# Mutational analysis of a minibinder against a MORN repeat protein

The binder covered a surface made mostly of β-strands on a MORN repeat protein from Neisseriaceae, where methionine, leucine and phenylalanine side chains lay among charged ones. All structures and effects on binding were computed, not measured.

Target sequence: MKKYLFLLINFYIASAWAQQLNHQGCAYQGDVVQNKPHGKGVLTCPDGRIYTGDFVRGEFEGQGQYIVPNQHGILITPFGMNSDKLKNMVLVGHFSRGMAHGKFKVYQDGNYLFNFTFHQGIARDMKLAK

Starting binder, 71 residues: MTEEEREKIEKILKEFRKIVKEKGIKELSKEFKDEVAKKLIKEEGIPEKLAEAAADFLALEVEIEENKKKQ

Modelled complex:
């Protein structure tokens, strides 16, 4: 009884620890399970791409914010677009298995500009913000 | 963006959408996007960064429409 209770307590405590690691060449800080981003975290890439939000098994999943840097020629994989079309923009919305899915609010310097709609990382509709 | 900015941008984009349709343009060149941004700046007083974002918006809109034809 006492031995198993001690093991359960230690397992529970260890699983709640936030960590920092290198993930796909970017710096990750946040919740980790089995050496992968899992839970809430921030992924910061050397080229200035920053994702803040939920992760599941190393992939963006759930609500998140994605910052696109002012640099040319970067594939912004979750949105299936080159950075030239999204530079200086912040996209806020839902991610599924690493890809944008559903409605996104798009900002530039805090200014709400557009609503984009994605299906599995493919843009399907675009409107000016109302 | 402000309501006024949105209305001004929508007016200019409507003009360029007509050109895109009439000429069968399937992808905007850099020169075309530059023309869109210039018109927004000169004729409507739209700030340069917003005008460039609006030109890129039009380019993406055209790209999305072309991708729908390939399904």

Helix 3 of the binder lay across the target's strands, while helix 1 met target Leu128. Below, mutated residues belong to the binder and their contact partners to the target. Each mutant was compared with the parent sequence, meaning the best design up to that point.

1. The mutations p.Leu50Phe and p.Gln71Glu replaced a leucine resting on Leu113 and a terminal glutamine grazing Arg124. The mutant ranked worse. Phe50 added contact with Asn111 and Glu71 formed a salt bridge with Arg124, but binder Met1 lost its backbone hydrogen bond to Tyr112, which may have outweighed those gains.

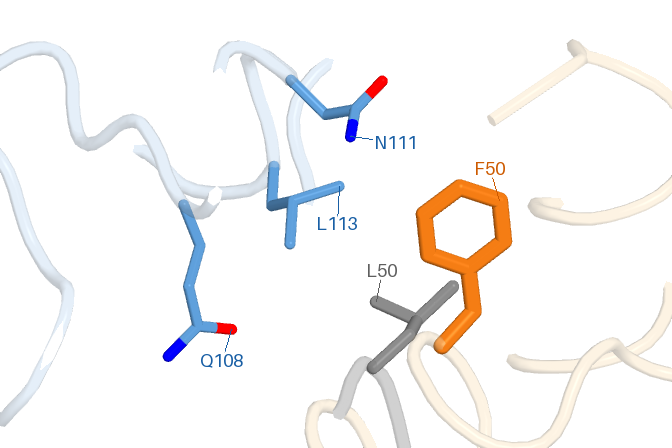
The p.Leu50Phe site, with the old side chain gray, the new one orange, and target Gln108, Asn111 and Leu113 blue. Here and below, any dashes link polar atoms that lie close in one sampled model; the discussion ignores those that don't recur across predictions.

2. In p.Phe16Tyr with p.Leu60Met, the phenylalanine had no lasting target contact, whereas the leucine sat against Met81, Lys85, Phe116 and Met126. Predicted affinity rose, and both mutations were kept. Tyr16 stayed off the target and Met60 had the same partners as leucine. Flexible methionine may have fitted them better, although its effect was not isolated.

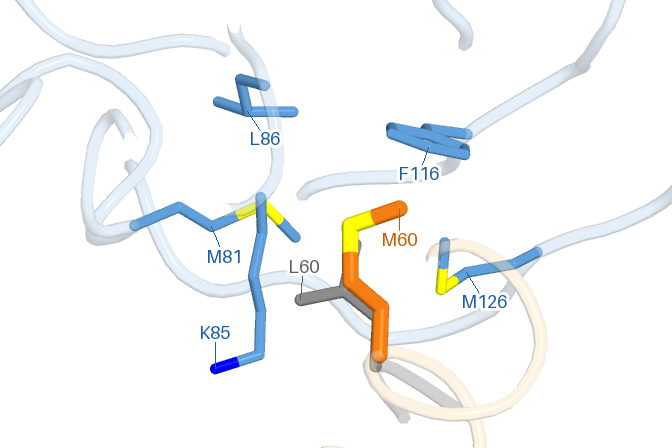
The p.Leu60Met site with target Met81, Lys85, Leu86, Phe116 and Met126.

3. On helix 3, p.Ala55Gly and p.Glu61Leu changed an alanine without a steady partner and a glutamate that brushed Met126. The pair was predicted to impair binding. Leu61 packed against Met126, but binder Met1 lost hydrogen bonds to Asn111 and Tyr112, suggesting a loosened N-terminus.

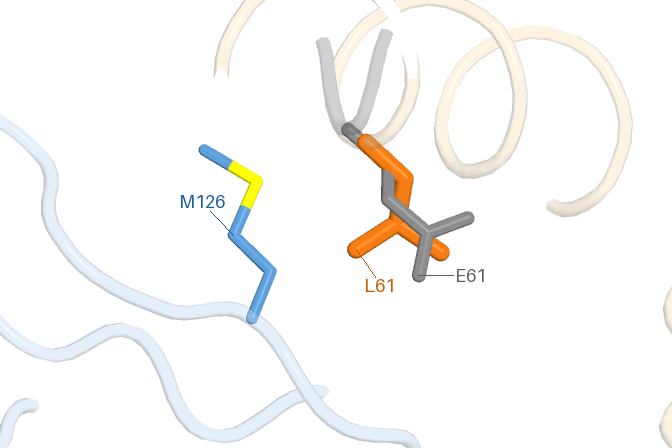
The p.Glu61Leu site with target Met126.

4. Neither residue replaced by p.Lys33Arg and p.Glu52Lys touched the target consistently. This mutant ranked better and became the parent sequence. Lys52 found no partner, and Arg33 approached the similarly charged Lys85, which hardly explained the gain. New packing of binder Ala59 on Lys85 and binder Met60 on Leu86 may have contributed.

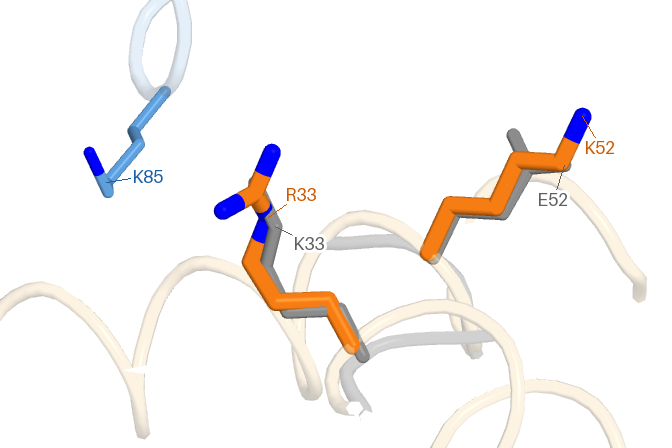
The p.Lys33Arg and p.Glu52Lys sites with target Lys85.

5. The pair p.Ala53Ile and p.Phe57Glu replaced an alanine lightly touching Met89, Gln108, Leu113 and Phe114, and a ring lying against Phe114, Phe116 and Met126 through Leu128. Predicted affinity fell sharply, and the binder could not be placed reliably. Putting a carboxylate in that hydrophobic patch was probably costly, though the bulkier isoleucine could also have interfered.

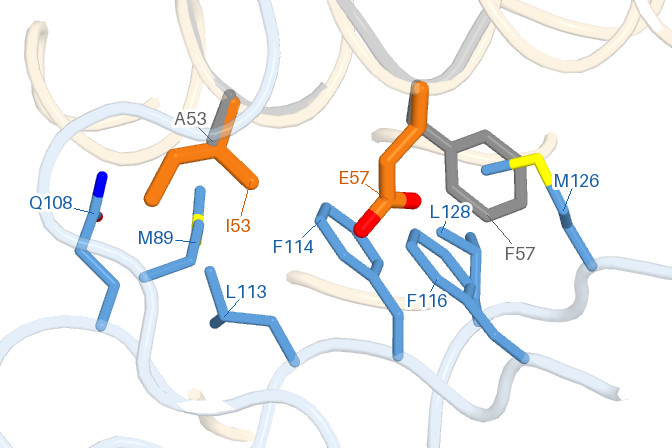
The p.Phe57Glu and p.Ala53Ile mutations laid onto the parent's pose, with target Leu113, Phe114, Phe116, Met126 and Leu128.

6. Next, p.Ala55Gly was combined with p.Glu61Gln, again altering the unengaged alanine and the glutamate beside Met126. These were predicted to stabilize the complex and were carried forward. Gln61 hydrogen-bonded to the Met126 backbone, and binder Ile64 gained contact with Asp125. Gly55 had no partner and had also appeared in mutant 3, so the likelier cause was the amide, which can donate a hydrogen bond as glutamate and leucine cannot.

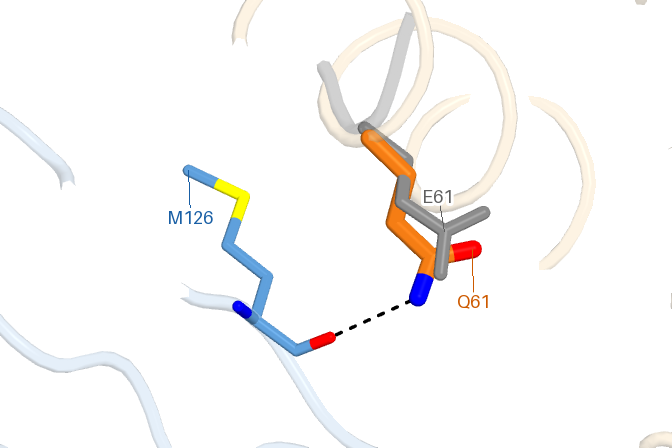
The p.Glu61Gln site with target Met126.

7. With p.Asp56Glu and p.Gln61Arg, longer side chains replaced an aspartate lying against Lys85 and the glutamine bonded to Met126. The result was far inferior by the score. Glu56 left Lys85 and Arg61 made no backbone bond, suggesting that both interactions depended on side-chain length.

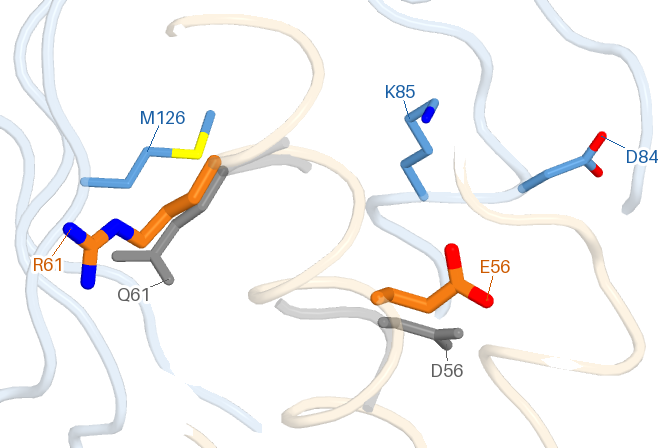
The p.Gln61Arg and p.Asp56Glu sites with target Asp84, Lys85 and Met126.

8. The mutation p.Arg6Lys, at a contact with Leu128 and Lys130, accompanied p.Asp56Glu beside Lys85. The mutant ranked far worse. Lys6 kept Leu128 and bonded to the Ala129 backbone, but Glu56 again disengaged, and binder Met1 lost its Tyr112 bond. Two poor results cast suspicion on Glu56, although it was never tested alone.

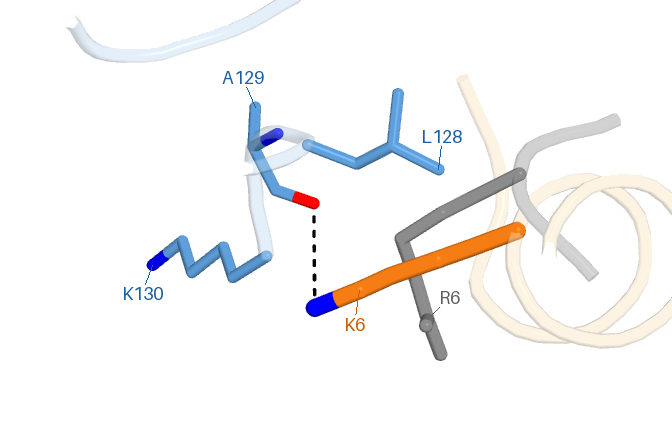
The p.Arg6Lys site with target Leu128, Ala129 and Lys130.

9. Near the chain ends, p.Met1Tyr and p.Lys68Ile replaced a methionine engaging Tyr112, Leu113 and Leu128 and a lysine bonded to the Arg124 backbone. They were predicted to impair binding severely. Tyr1 bonded to the Leu113 and Ala129 backbones but gave up Tyr112 and Leu128, while nonpolar Ile68 merely grazed Arg124. The new bonds apparently did not compensate.

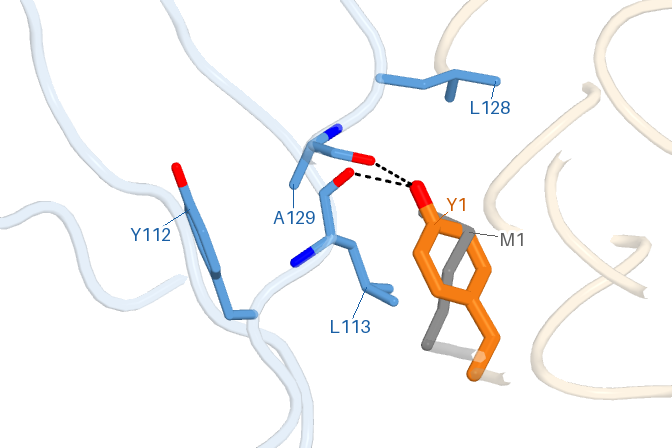
The p.Met1Tyr site with target Tyr112, Leu113, Leu128 and Ala129.

10. The adjacent mutations p.Met60Pro and p.Gln61Met removed the methionine nestled among Met81, Lys85, Leu86, Phe116 and Met126, and the glutamine bonded to Met126. Predicted affinity fell steeply, with no dependable binding geometry. Proline probably distorted helix 3, and methionine lacked the amide needed for the hydrogen bond.

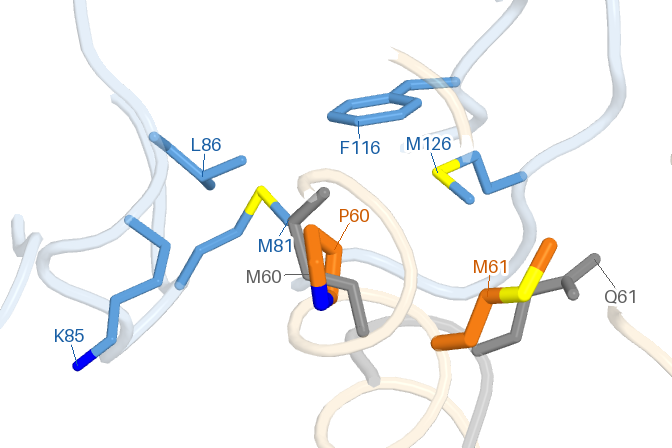
The p.Met60Pro and p.Gln61Met sites with target Met81, Lys85, Leu86, Phe116 and Met126.

11. In p.Met60Ala with p.Val62Ile, the same well-surrounded methionine changed along with a valine that had no steady partner. This combination ranked far worse. Ala60 reached only Met126 and Ile62 remained unengaged, so lost packing at position 60 was the likely cause.

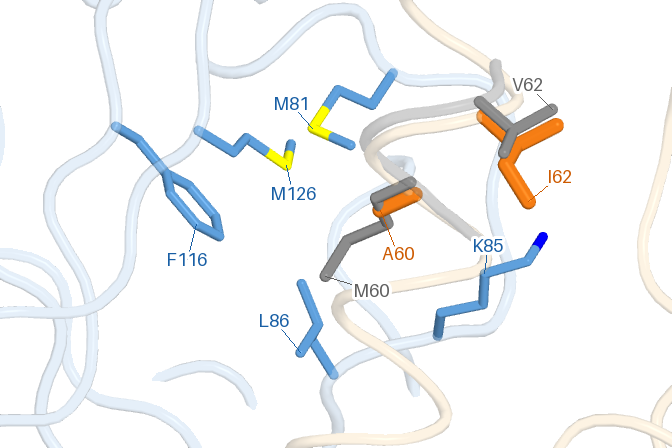
The p.Met60Ala and p.Val62Ile sites with target Met81, Lys85, Leu86, Phe116 and Met126.

12. Two glutamates, one resting on Leu128 and the other salt-bridged to Lys85, were exchanged in p.Glu10Asn and p.Glu63Ile. The changes were predicted to destabilize the complex greatly. Asn10 scarcely reached Leu128, and Ile63 touched Lys85 without balancing its charge. Either loss could have mattered.

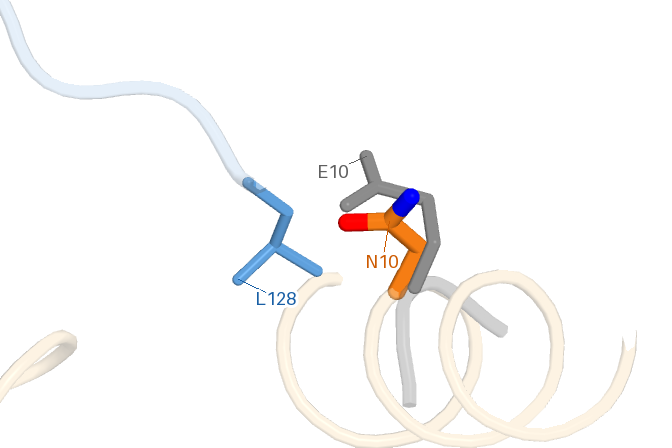
The p.Glu10Asn site with target Leu128.

13. The mutation p.Glu10Val, at the Leu128 contact, was paired with p.Met60Leu in the patch around Met81 and Phe116. A large fall in predicted affinity followed. Val10 only brushed Leu128, and Leu60 retained just Lys85 and Met126. This agreed with the preference for methionine suggested by mutant 2, though valine may have shared the blame.

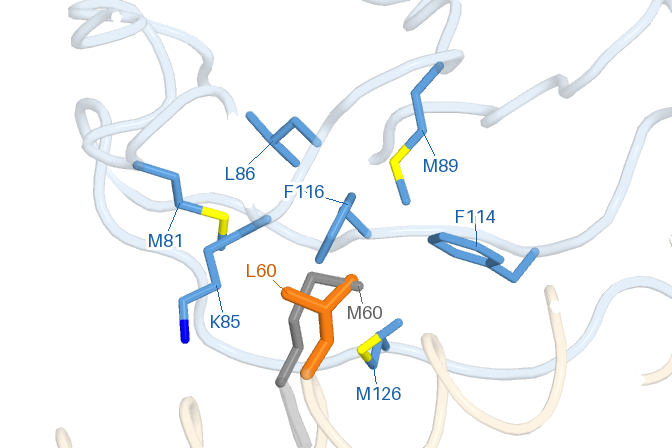
The p.Met60Leu site with target Met81, Lys85, Leu86, Phe116 and Met126.

14. Together, p.Met60Gly and p.Ile64Tyr altered that methionine and, one turn along, an isoleucine covering Ala123 through Met126. The mutant was far inferior by the score, and its placement was uncertain. Glycine presumably removed packing and weakened the helix, while tyrosine may have crowded the target strand.

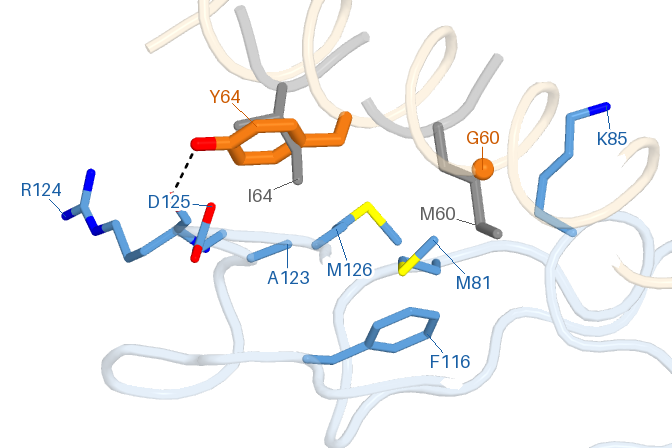
The p.Ile64Tyr and p.Met60Gly sites with target Met81, Phe116 and Ala123 through Met126.

15. The pair p.Leu50Phe and p.Gln61Asn changed the leucine on Leu113 and the glutamine bonded to Met126. Predicted affinity fell markedly. Asn61, shorter by one methylene, seemed unable to reach the backbone. Phe50 kept Leu113, but binder Met1 lost its contacts, echoing the disturbance in mutant 1.

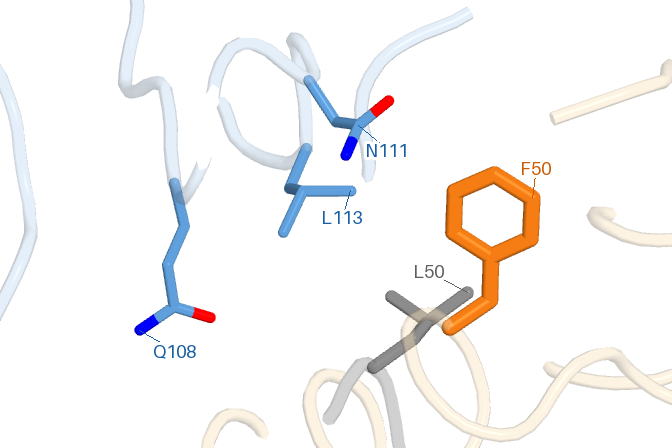
The p.Leu50Phe site with target Gln108, Asn111 and Leu113.

16. Residues packed against Leu128 and Lys85, respectively, were replaced in p.Ile9Met and p.Ala59Val. The mutant ranked much worse. Met9 still met Leu128, but Val59 lost Lys85, and binder Met1 parted from Tyr112 and Leu128. The β-branched valine may have suited the helix poorly, or Met9 may have displaced the N-terminus.

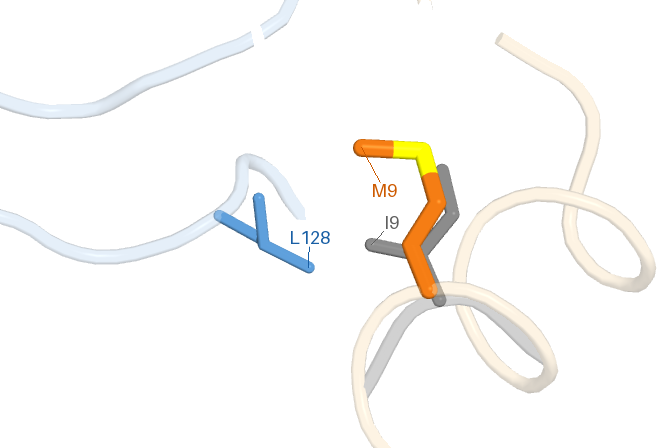
The p.Ile9Met site with target Leu128.

17. The mutations p.Arg33Asn and p.Lys49His replaced an arginine against Lys85 and a lysine that lay on Gln108 and salt-bridged Asp109. They were predicted to impair binding greatly. Asn33 had no lasting partner, and His49 only skimmed Asn111. Loss of the salt bridge and of packing around target Lys85 plausibly outweighed any relief of charge repulsion.

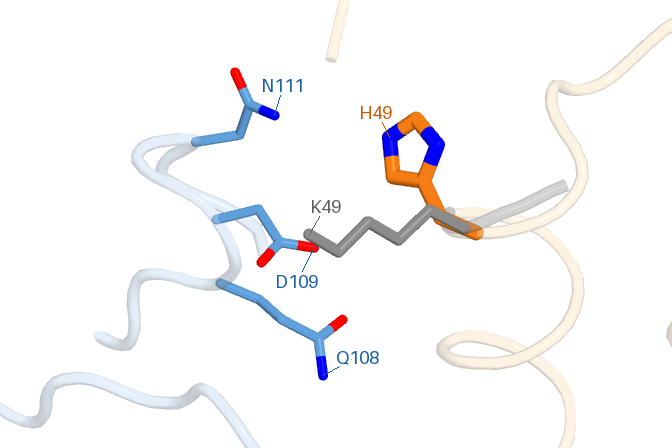
The p.Lys49His site with target Gln108, Asp109 and Asn111.

18. In p.Lys49Gln with p.Met60Phe, the lysine paired with Asp109 changed alongside the methionine against Met81 and its neighbors. Predicted affinity fell far below that of the parent sequence. Phe60 kept all of methionine's partners, whereas Gln49 hardly touched Asp109. This pointed again to the salt bridge, without excluding a poor fit of the rigid ring.

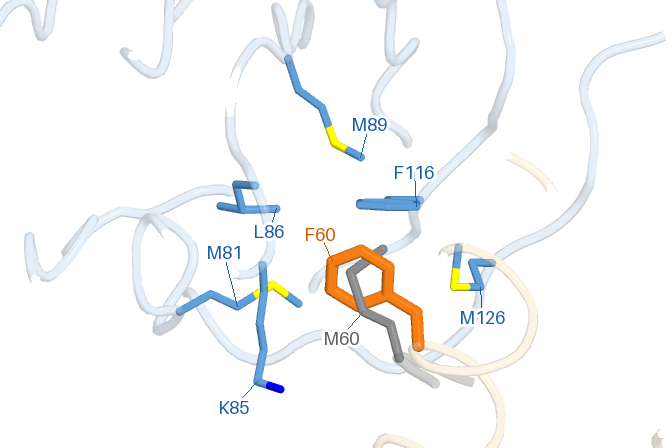
The p.Met60Phe site with target Met81, Lys85, Leu86, Met89, Phe116 and Met126.

The best design was mutant 6, which carried p.Phe16Tyr, p.Lys33Arg, p.Glu52Lys, p.Ala55Gly, p.Leu60Met and p.Glu61Gln. It ranked far better than the starting binder, and its interface was predicted with confidence.

Final sequence: MTEEEREKIEKILKEYRKIVKEKGIKELSKEFRDEVAKKLIKEEGIPEKLAKAAGDFLAMQVEIEENKKKQ

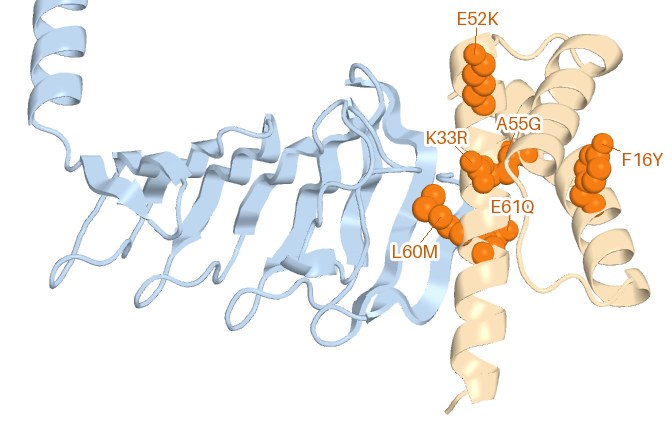
The final complex, with the target pale blue, the binder pale orange and side chains that differ from the start as orange spheres.

For this target, the predictions favored a hydrophobic face on binder helix 3: aromatic Phe57 over Phe114 and Phe116, flexible Met60 among Met81, Leu86 and Met126, and aliphatic Ile64 along Ala123 through Met126. Around that face, they favored complementary charges, with binder Lys49 opposite Asp109 and binder Glu63 opposite Lys85. Hydrogen-bond donors of suitable length, binder Gln61 and Lys68, engaged the target backbone at Met126 and Arg124. Compact binder Asp56 and Ala59 fitted beside Lys85, while binder Met1, Arg6, Ile9 and Glu10 enclosed Leu128.

Because mutations came in pairs, the individual preferences remained inferences. Within that limit, the predictions argued against a negative charge at binder position 57, small or helix-breaking residues at 60, a longer or shorter donor at 61, added bulk at 50, 56 or 59, and loss of either salt bridge or the N-terminal backbone bond to target Tyr112.